# Minibinder mutations against a dinitrogenase iron-molybdenum cofactor biosynthesis domain

The binder covered a surface of short strands and neighboring loops, with a mix of aromatic, polar and charged side chains, on a dinitrogenase iron-molybdenum cofactor biosynthesis domain-containing protein. All structures and binding effects described here were computed rather than measured.

Target sequence: MIINSTSFKSITVDGKEYPYDIWIFADGTVKERNRNHEFTLEEFETITKGGPEVLIIGTGQYGVVKISEEVFKAAKEKAIEIIYDKTPEAIKRFNEVQGKKMAAAIHTTC

The starting design was a helical minibinder of 77 residues: QNARISRRRLRDFMRDLREYDPFEAMFGPLKPSQQSRRFKRRANRRLRRRIRRLARQGASQRQLGQAVDAFMARFLQ

A model of the two together, with the target as the first chain:
């Protein structure tokens, strides 16, 4: 799986454009993510159900998504590495990770 | 995937530009002032006009998103 590109309200995965926020589950399933500027423990529990080793969080083109502190604590307890950045950088990080089971939560607007 | 944006998708796109204003996201931490608010509103209005024009010319949603990013990049330098 490769994330080809992103722009405001757009992300392309394996050549398919998604005109909204997405989750990528550890099994490779892509689903619409609810638009939200806060990444909560509830969202973390949802996106990590498949037991990923790495969770990529794209915080938007301008990084407005805030990650709750309890998410980082829960990730450490589950041995899940969180990698987060503005969405253009986060997709580069997603494509660079090799040999690990991955999930992603990607905000595509601000 | 380069198909022209539908009218419904364009309405959603324009609504997001108004409600999730990229100028507010980029410059929101700056000192709030009447001039700062006028700048953001004026810049956002210019951006929306450009996006509507591109949509009339047959742009896809990806192309409109790229145009937003390009417009905003002028303010990062």
């Amino acid at each position: 799986m490769i994330i080809n590109s992103t722009s405001f309200k757009s992300i392309t995965v394996d050549g398919k454009e998604y005109p909204y926020d997405i989750w990528i589950f550890a099994d490779g399933t892509v689903k619409e993510r609810n638009r939200n500027h806060e990444f909560t423990l509830e969202e973390f529990e949802t996106i990590t159900k498949g037991g990923p080793e790495v969770l990529i969080i794209g915080t938007g083109q301008y990084g407005v998504v805030k990650i709750s502190e309890e998410v980082f604590k829960a990730a450490k307890e589950k041995a899940i590495e969180i990698i987060y950045d503005k969405t253009p950088e986060a997709i580069k990080r997603f494509n660079e990770v090799q040999g690990k089971k991955m999930a992603a939560a990607i905000h595509t607007t601000c | 995937q380069n198909a022209r944006i539908s009218r419904r998708r364009l309405r959603d796109f324009m609504r997001d530009l108004r409600e999730y204003d990229p100028f507010e996201a980029m410059f929101g931490p700056l000192k709030p002032s009447q001039q700062s608010r006028r700048f953001k509103r004026r810049a956002n209005r210019r951006l929306r006009r450009r996006i509507r024009r591109l949509a009339r010319q047959g742009a896809s949603q990806r192309q409109l998103g790229q145009a937003v990013d390009a417009f905003m990049a002028r303010f990062l330098q």

Each step mutated the running best, initially the starting design, and was compared with it.

## 1. D16F

D16F, in the binder's first helix, was predicted to bind far worse and was dropped. The aspartate had formed salt bridges with target K9 and R35, which a neutral phenylalanine cannot make. The variant had no reliable pose, so the ring's contacts were unknown.

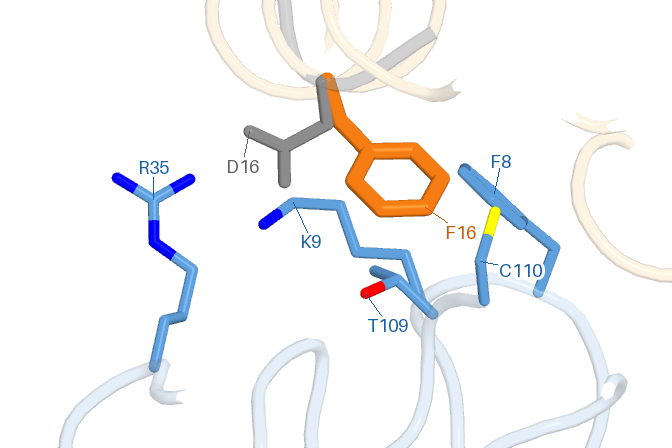
D16F overlaid on the earlier pose, with the old side chain in gray, the new one in orange, and target F8, K9, R35, T109 and C110 in blue. Each close-up shows one of several predicted models, with close polar atoms joined by dashes; the text counts only contacts that most of the models share.

## 2. D16F and Q61H

Pairing D16F with Q61H, in the fourth helix, was predicted to improve binding, and both mutations entered the running best. Binder F16 gave up the salt bridges but packed against target F8, K9, R35 and T109. The long stems of lysine and arginine can offer a ring some nonpolar surface.

Binder Q61 had hydrogen-bonded to the backbone of target K9 and rested on P19. The histidine lay against both and hydrogen-bonded to target E17. Since only Q61H distinguished this variant from step 1, it made the difference when F16 was present, perhaps by anchoring the fourth helix. It was never tried alone.

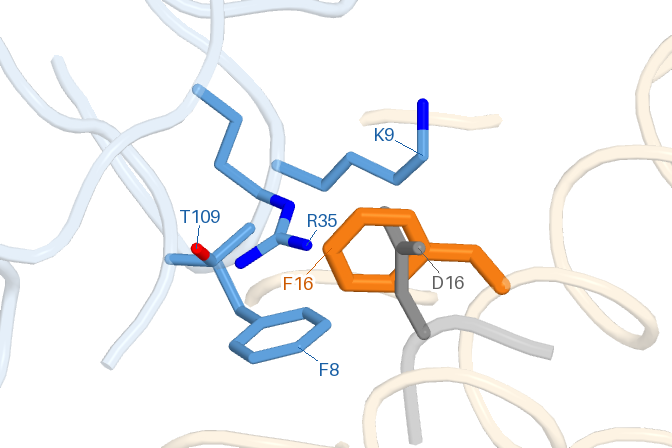
D16F with target F8, K9, R35 and T109.

## 3. F13L and A25G

Together, F13L in the first helix and A25G in the second were strongly disfavored by the calculation and were discarded. Binder F13 had leaned on target K9, whereas leucine met F8. Binder A25 had packed against target C110, while glycine only grazed V64. Both mutations removed nonpolar bulk, and glycine tends to loosen helices, but their effects could not be separated.

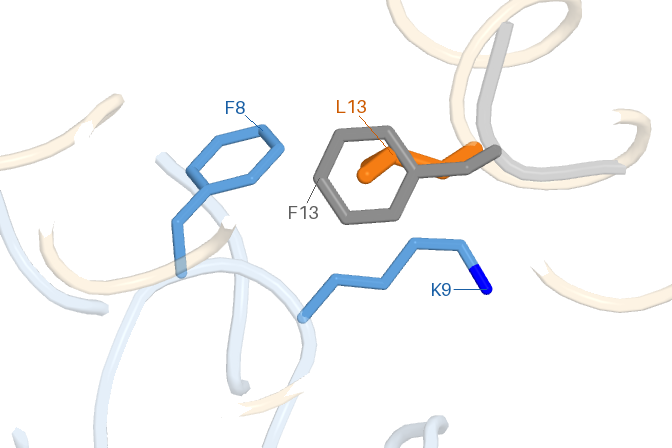
F13L with target F8 and K9.

## 4. D69P

D69P, in the fourth helix, was predicted to impair binding severely and was not kept. Binder D69 had sat against target S7 and F8, hydrogen-bonding to the F8 backbone and to Y62. Proline cannot supply those bonds and may also have distorted the helix, although no dependable pose emerged to show this.

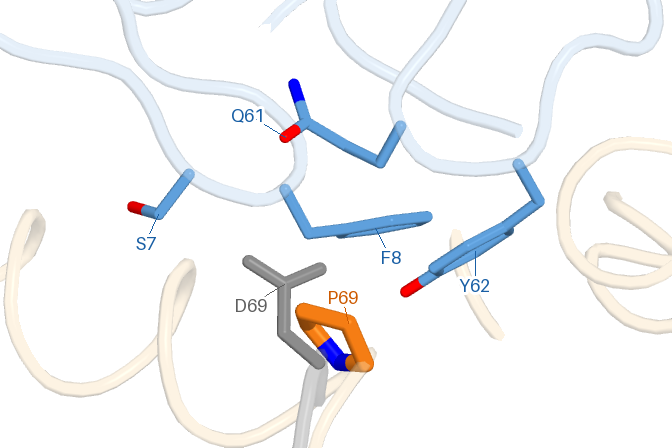
D69P overlaid on the earlier pose, with target S7, F8, Q61 and Y62.

## 5. M26W and H61R

The combination of M26W in the second helix and H61R in the fourth was far inferior by the score and was set aside. Binder M26 had rested on target Y62, and binder H61 on target K9 and P19, with its bond to E17. Tryptophan might have crowded the interface, or arginine might have been repelled by K9. With the pose uncertain, neither could be singled out.

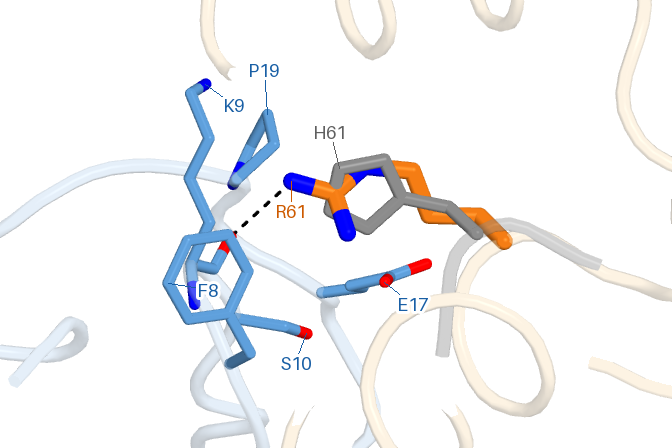
H61R with target F8, K9, S10, E17 and P19.

## 6. Q66N

Shortening a fourth-helix side chain with Q66N was predicted to diminish binding sharply, so glutamine stayed. It had only brushed target S7, and the asparagine brushed R35 instead. Elsewhere, binder A25 left target C110, and the hydrogen bonds from binder H61 to target E17 and from binder D69 to target Y62 disappeared. The faint local contact did not explain so large an effect, but the wider losses suggested that the binder had shifted.

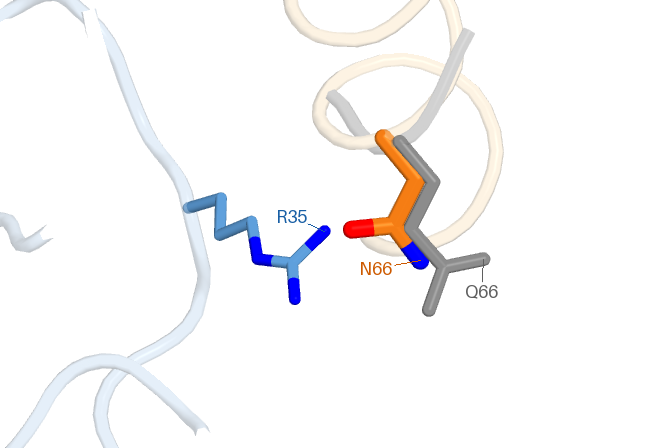
Q66N and target R35, with the old binder overlaid on the new pose.

## 7. M26Q

With M26Q, the design was predicted to bind worse, and methionine was retained. Binder M26 had packed against the ring of target Y62, while the more polar glutamine made only glancing contact with V64. Losing that packing with nothing to replace it was a plausible cause.

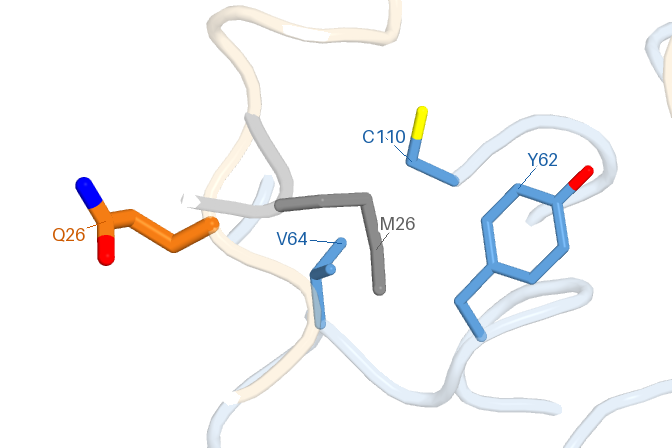
M26Q with target Y62, V64 and C110.

## 8. R62H and D69E

The calculation heavily disfavored R62H with D69E, both in the fourth helix, and neither was adopted. Binder R62 had used its backbone to hydrogen-bond to target S7 and E17, while binder D69 had bonded to the target's F8 backbone and Y62. Glutamate preserved the charge, but its extra length may have misplaced the carboxylate. This remained tentative, because the variant could not be placed reliably and R62H might also have been responsible.

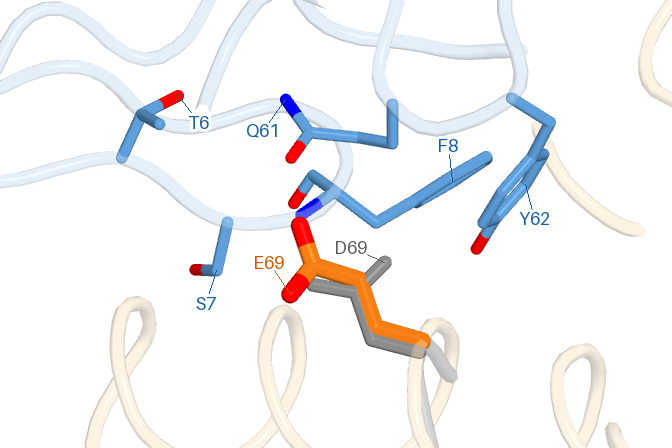
D69E overlaid on the earlier pose, with target T6, S7, F8, Q61 and Y62.

## 9. F16L

F16L was inferior by the score, leaving the running best unchanged. Leucine touched the same target residues as the ring: F8, K9, R35 and T109. Binder F13 gained contact with target F8, while binder R62 lost its backbone bond to target S7. Leucine may have filled the site less well, with neither a flat face nor a charge to offer R35.

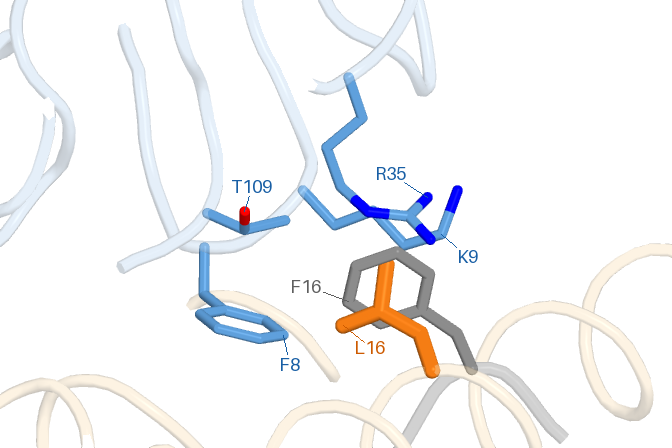
F16L with target F8, K9, R35 and T109.

## 10. P29K

P29K, in the second helix, was predicted to boost binding and was carried forward. The proline had made no consistent contact, and lysine just reached target Y62, G63 and V64. Binder Y20 gained packing against target F8 and H37 and a hydrogen bond to H37. Meanwhile, binder R9 left target P19, and binder D69 lost its bond to target Y62. Removing proline may have let the helix and the preceding loop settle more favorably.

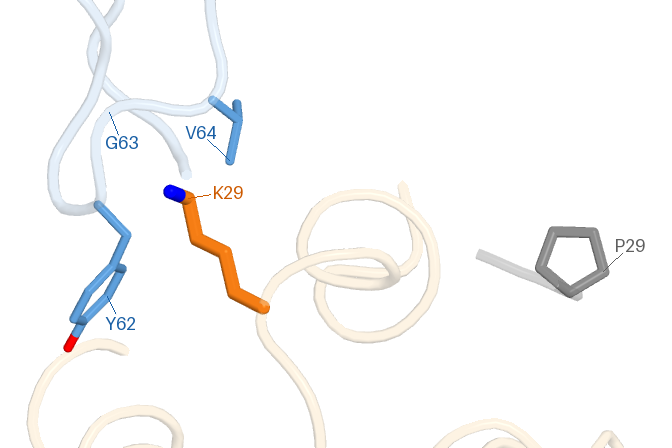
P29K and target Y62, G63 and V64, with the old binder overlaid on the new pose.

## 11. F13M

F13M was predicted to bind much worse and was rejected. The binder's phenylalanine had lain against target K9, but methionine found no lasting partner. Binder D69 also lost its packing on target Q61. A rigid ring may have supported this part of the interface better than a flexible chain.

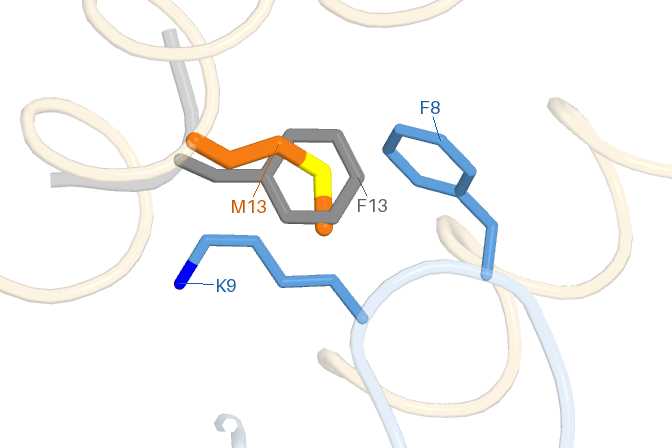
F13M with target F8 and K9.

## 12. G28E

The calculation favored G28E, in the second helix, and it joined the running best. Glycine had had no stable contact with the target, and glutamate lightly touched target K66. Attraction between opposite charges or a steadier helix could have helped, but no salt bridge was seen.

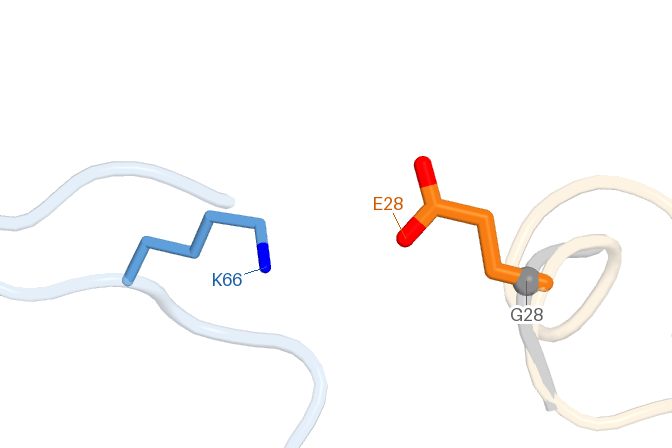
G28E with target K66.

## 13. Y20N

Y20N, in the loop after the first helix, was predicted to impair binding and was not retained. Binder Y20 had nestled among target F8, R35, H37, T109 and C110, hydrogen-bonding to H37, T109 and the C110 backbone. Asparagine packed and bonded only with R35. It probably lacked the reach and ring surface to serve this partly polar pocket.

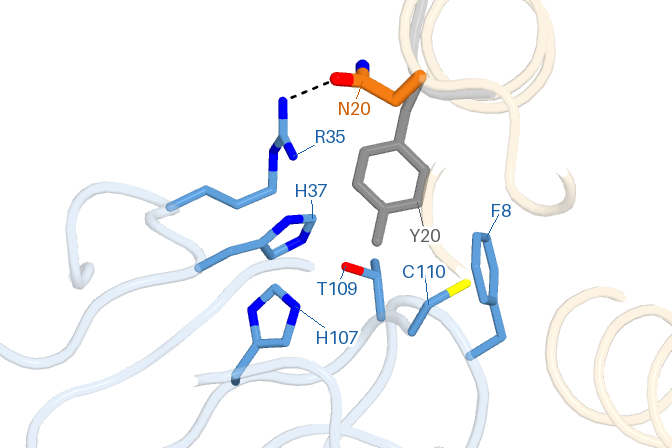
Y20N with target F8, R35, H37, H107, T109 and C110.

## 14. F13M and Y20N

Combining F13M with Y20N gave a design that was inferior by the score, and both were dropped. Binder N20 again engaged only target R35, though M13 now touched both target F8 and K9. Binder R9 regained target P19, and binder D12 formed a salt bridge with target K9. These gains apparently did not make up for losing the aromatic side chains.

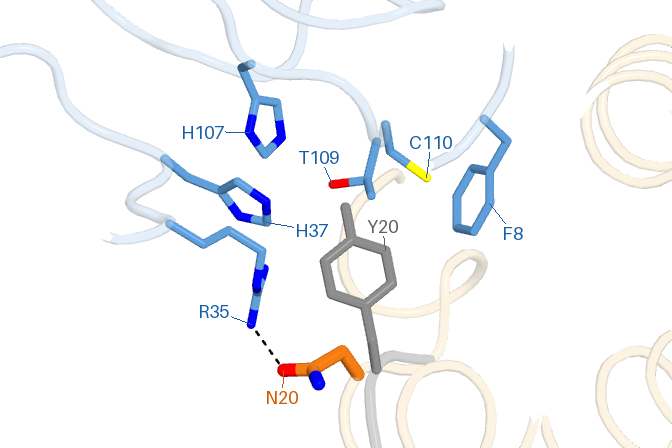
Y20N with target F8, R35, H37, H107, T109 and C110.

## 15. F13M

Tried alone again, now with binder E28 present, F13M was predicted to diminish binding, so phenylalanine remained. The loss was smaller than in step 11. Methionine met target F8 in place of K9, and binder H61 traded its bond to target E17 for one to the K9 backbone. Binder D69 bonded to target Y62 but left Q61. Methionine's differing contacts across the variants fitted the idea that the ring held a more definite position.

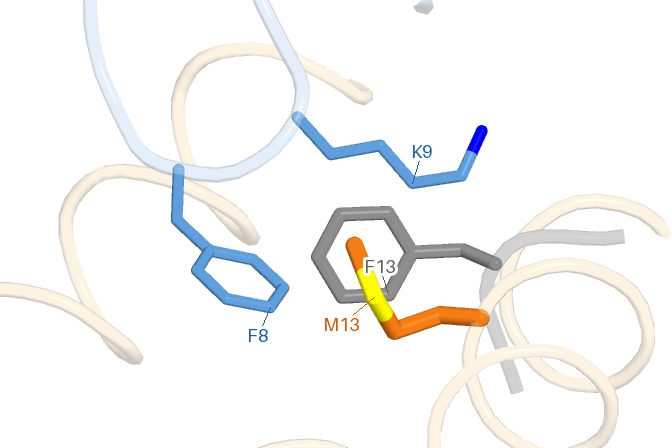
F13M with target F8 and K9.

## 16. A25V and M26S

A25V and M26S, neighbors in the second helix, were together predicted to bind better, and both were kept. Where binder A25 had reached only target C110, valine packed against H37, V64 and C110. Binder M26 had rested on target Y62 and C110, whereas serine merely skimmed these and V64.

Binder Y20 gained a hydrogen bond to target H107, binder Q66 settled against target S7, and the bond from binder D69 to target Y62 changed from a backbone to a side-chain bond. Valine's added packing may have offset the loss of methionine, unlike in step 7, but neither mutation was tested alone.

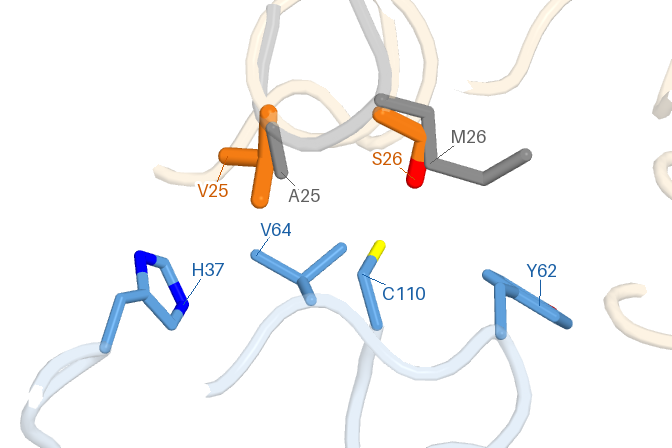
A25V and M26S with target H37, Y62, V64 and C110.

## 17. F16E

F16E left predicted binding about the same, and the running best kept phenylalanine. Glutamate still packed against target F8, K9 and T109, and it formed a salt bridge with R35. Binder D12 paired with target K9, while binder Y20 gained a bond to target R35 but lost F8 and H37. Favorable charge pairing seemed to balance the lost aromatic contacts.

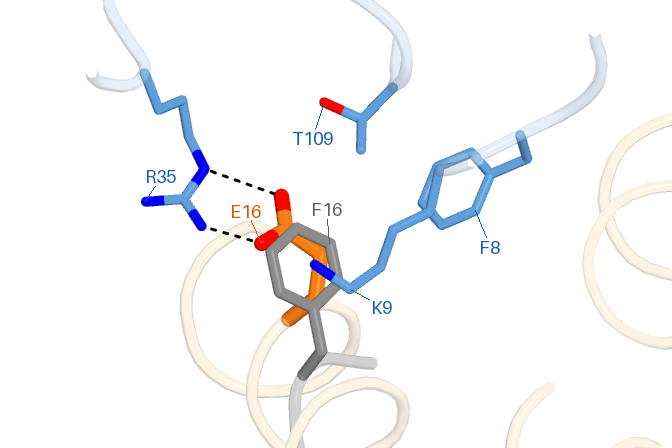
F16E with target F8, K9, R35 and T109.

## The final design

The overall best came from step 16 and carried D16F, A25V, M26S, G28E, P29K and Q61H. It was predicted to bind far better than the starting design, with a confidently modelled interface.

Final sequence: QNARISRRRLRDFMRFLREYDPFEVSFEKLKPSQQSRRFKRRANRRLRRRIRRLARQGASHRQLGQAVDAFMARFLQ

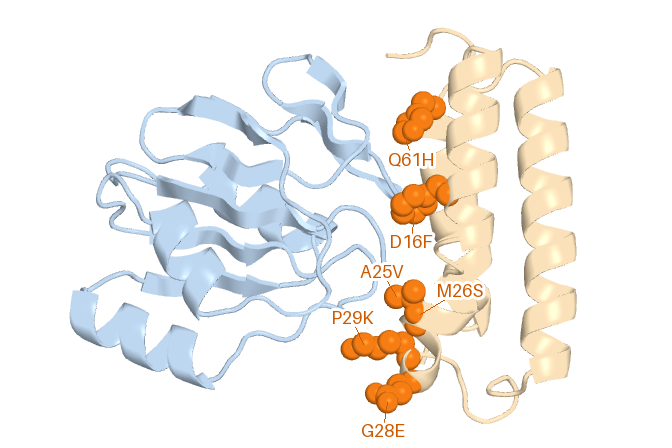
The final complex, with the target in pale blue, the binder in pale orange and the side chains that differ from the start as orange spheres.

## What the target wants from a binder

The predictions favored aromatic side chains in and just beyond the binder's first helix. Y20 combined packing with hydrogen bonds to target H37, H107, T109 and C110, and F13 lay against target K9. Binder position 16, facing target F8, K9 and R35, accepted phenylalanine or glutamate, though phenylalanine was favored only once H61 was present.

In the fourth helix, the favored arrangement had H61 bonding to target E17, the R62 backbone bonding to target S7 and E17, and D69 bonding to target Y62 and the F8 backbone. Nonpolar packing, never varied here, came from binder L17 and V68 on target F8 and from binder M72 and L76 on target Y62.

In the second helix, the calculation preferred V25 paired with a small S26, with the valine against target H37, V64 and C110. It also preferred E28 to glycine and K29 to proline. In the final model, K29 bonded to the backbone of target G63 despite the like charge of target K66 nearby.

The predictions argued against methionine at binder position 13, leucine at 16, asparagine at 20 or 66, glutamine at 26 and proline at 69. F13L with A25G, M26W with H61R, and R62H with D69E were disfavored as pairs, with the individual effects unresolved.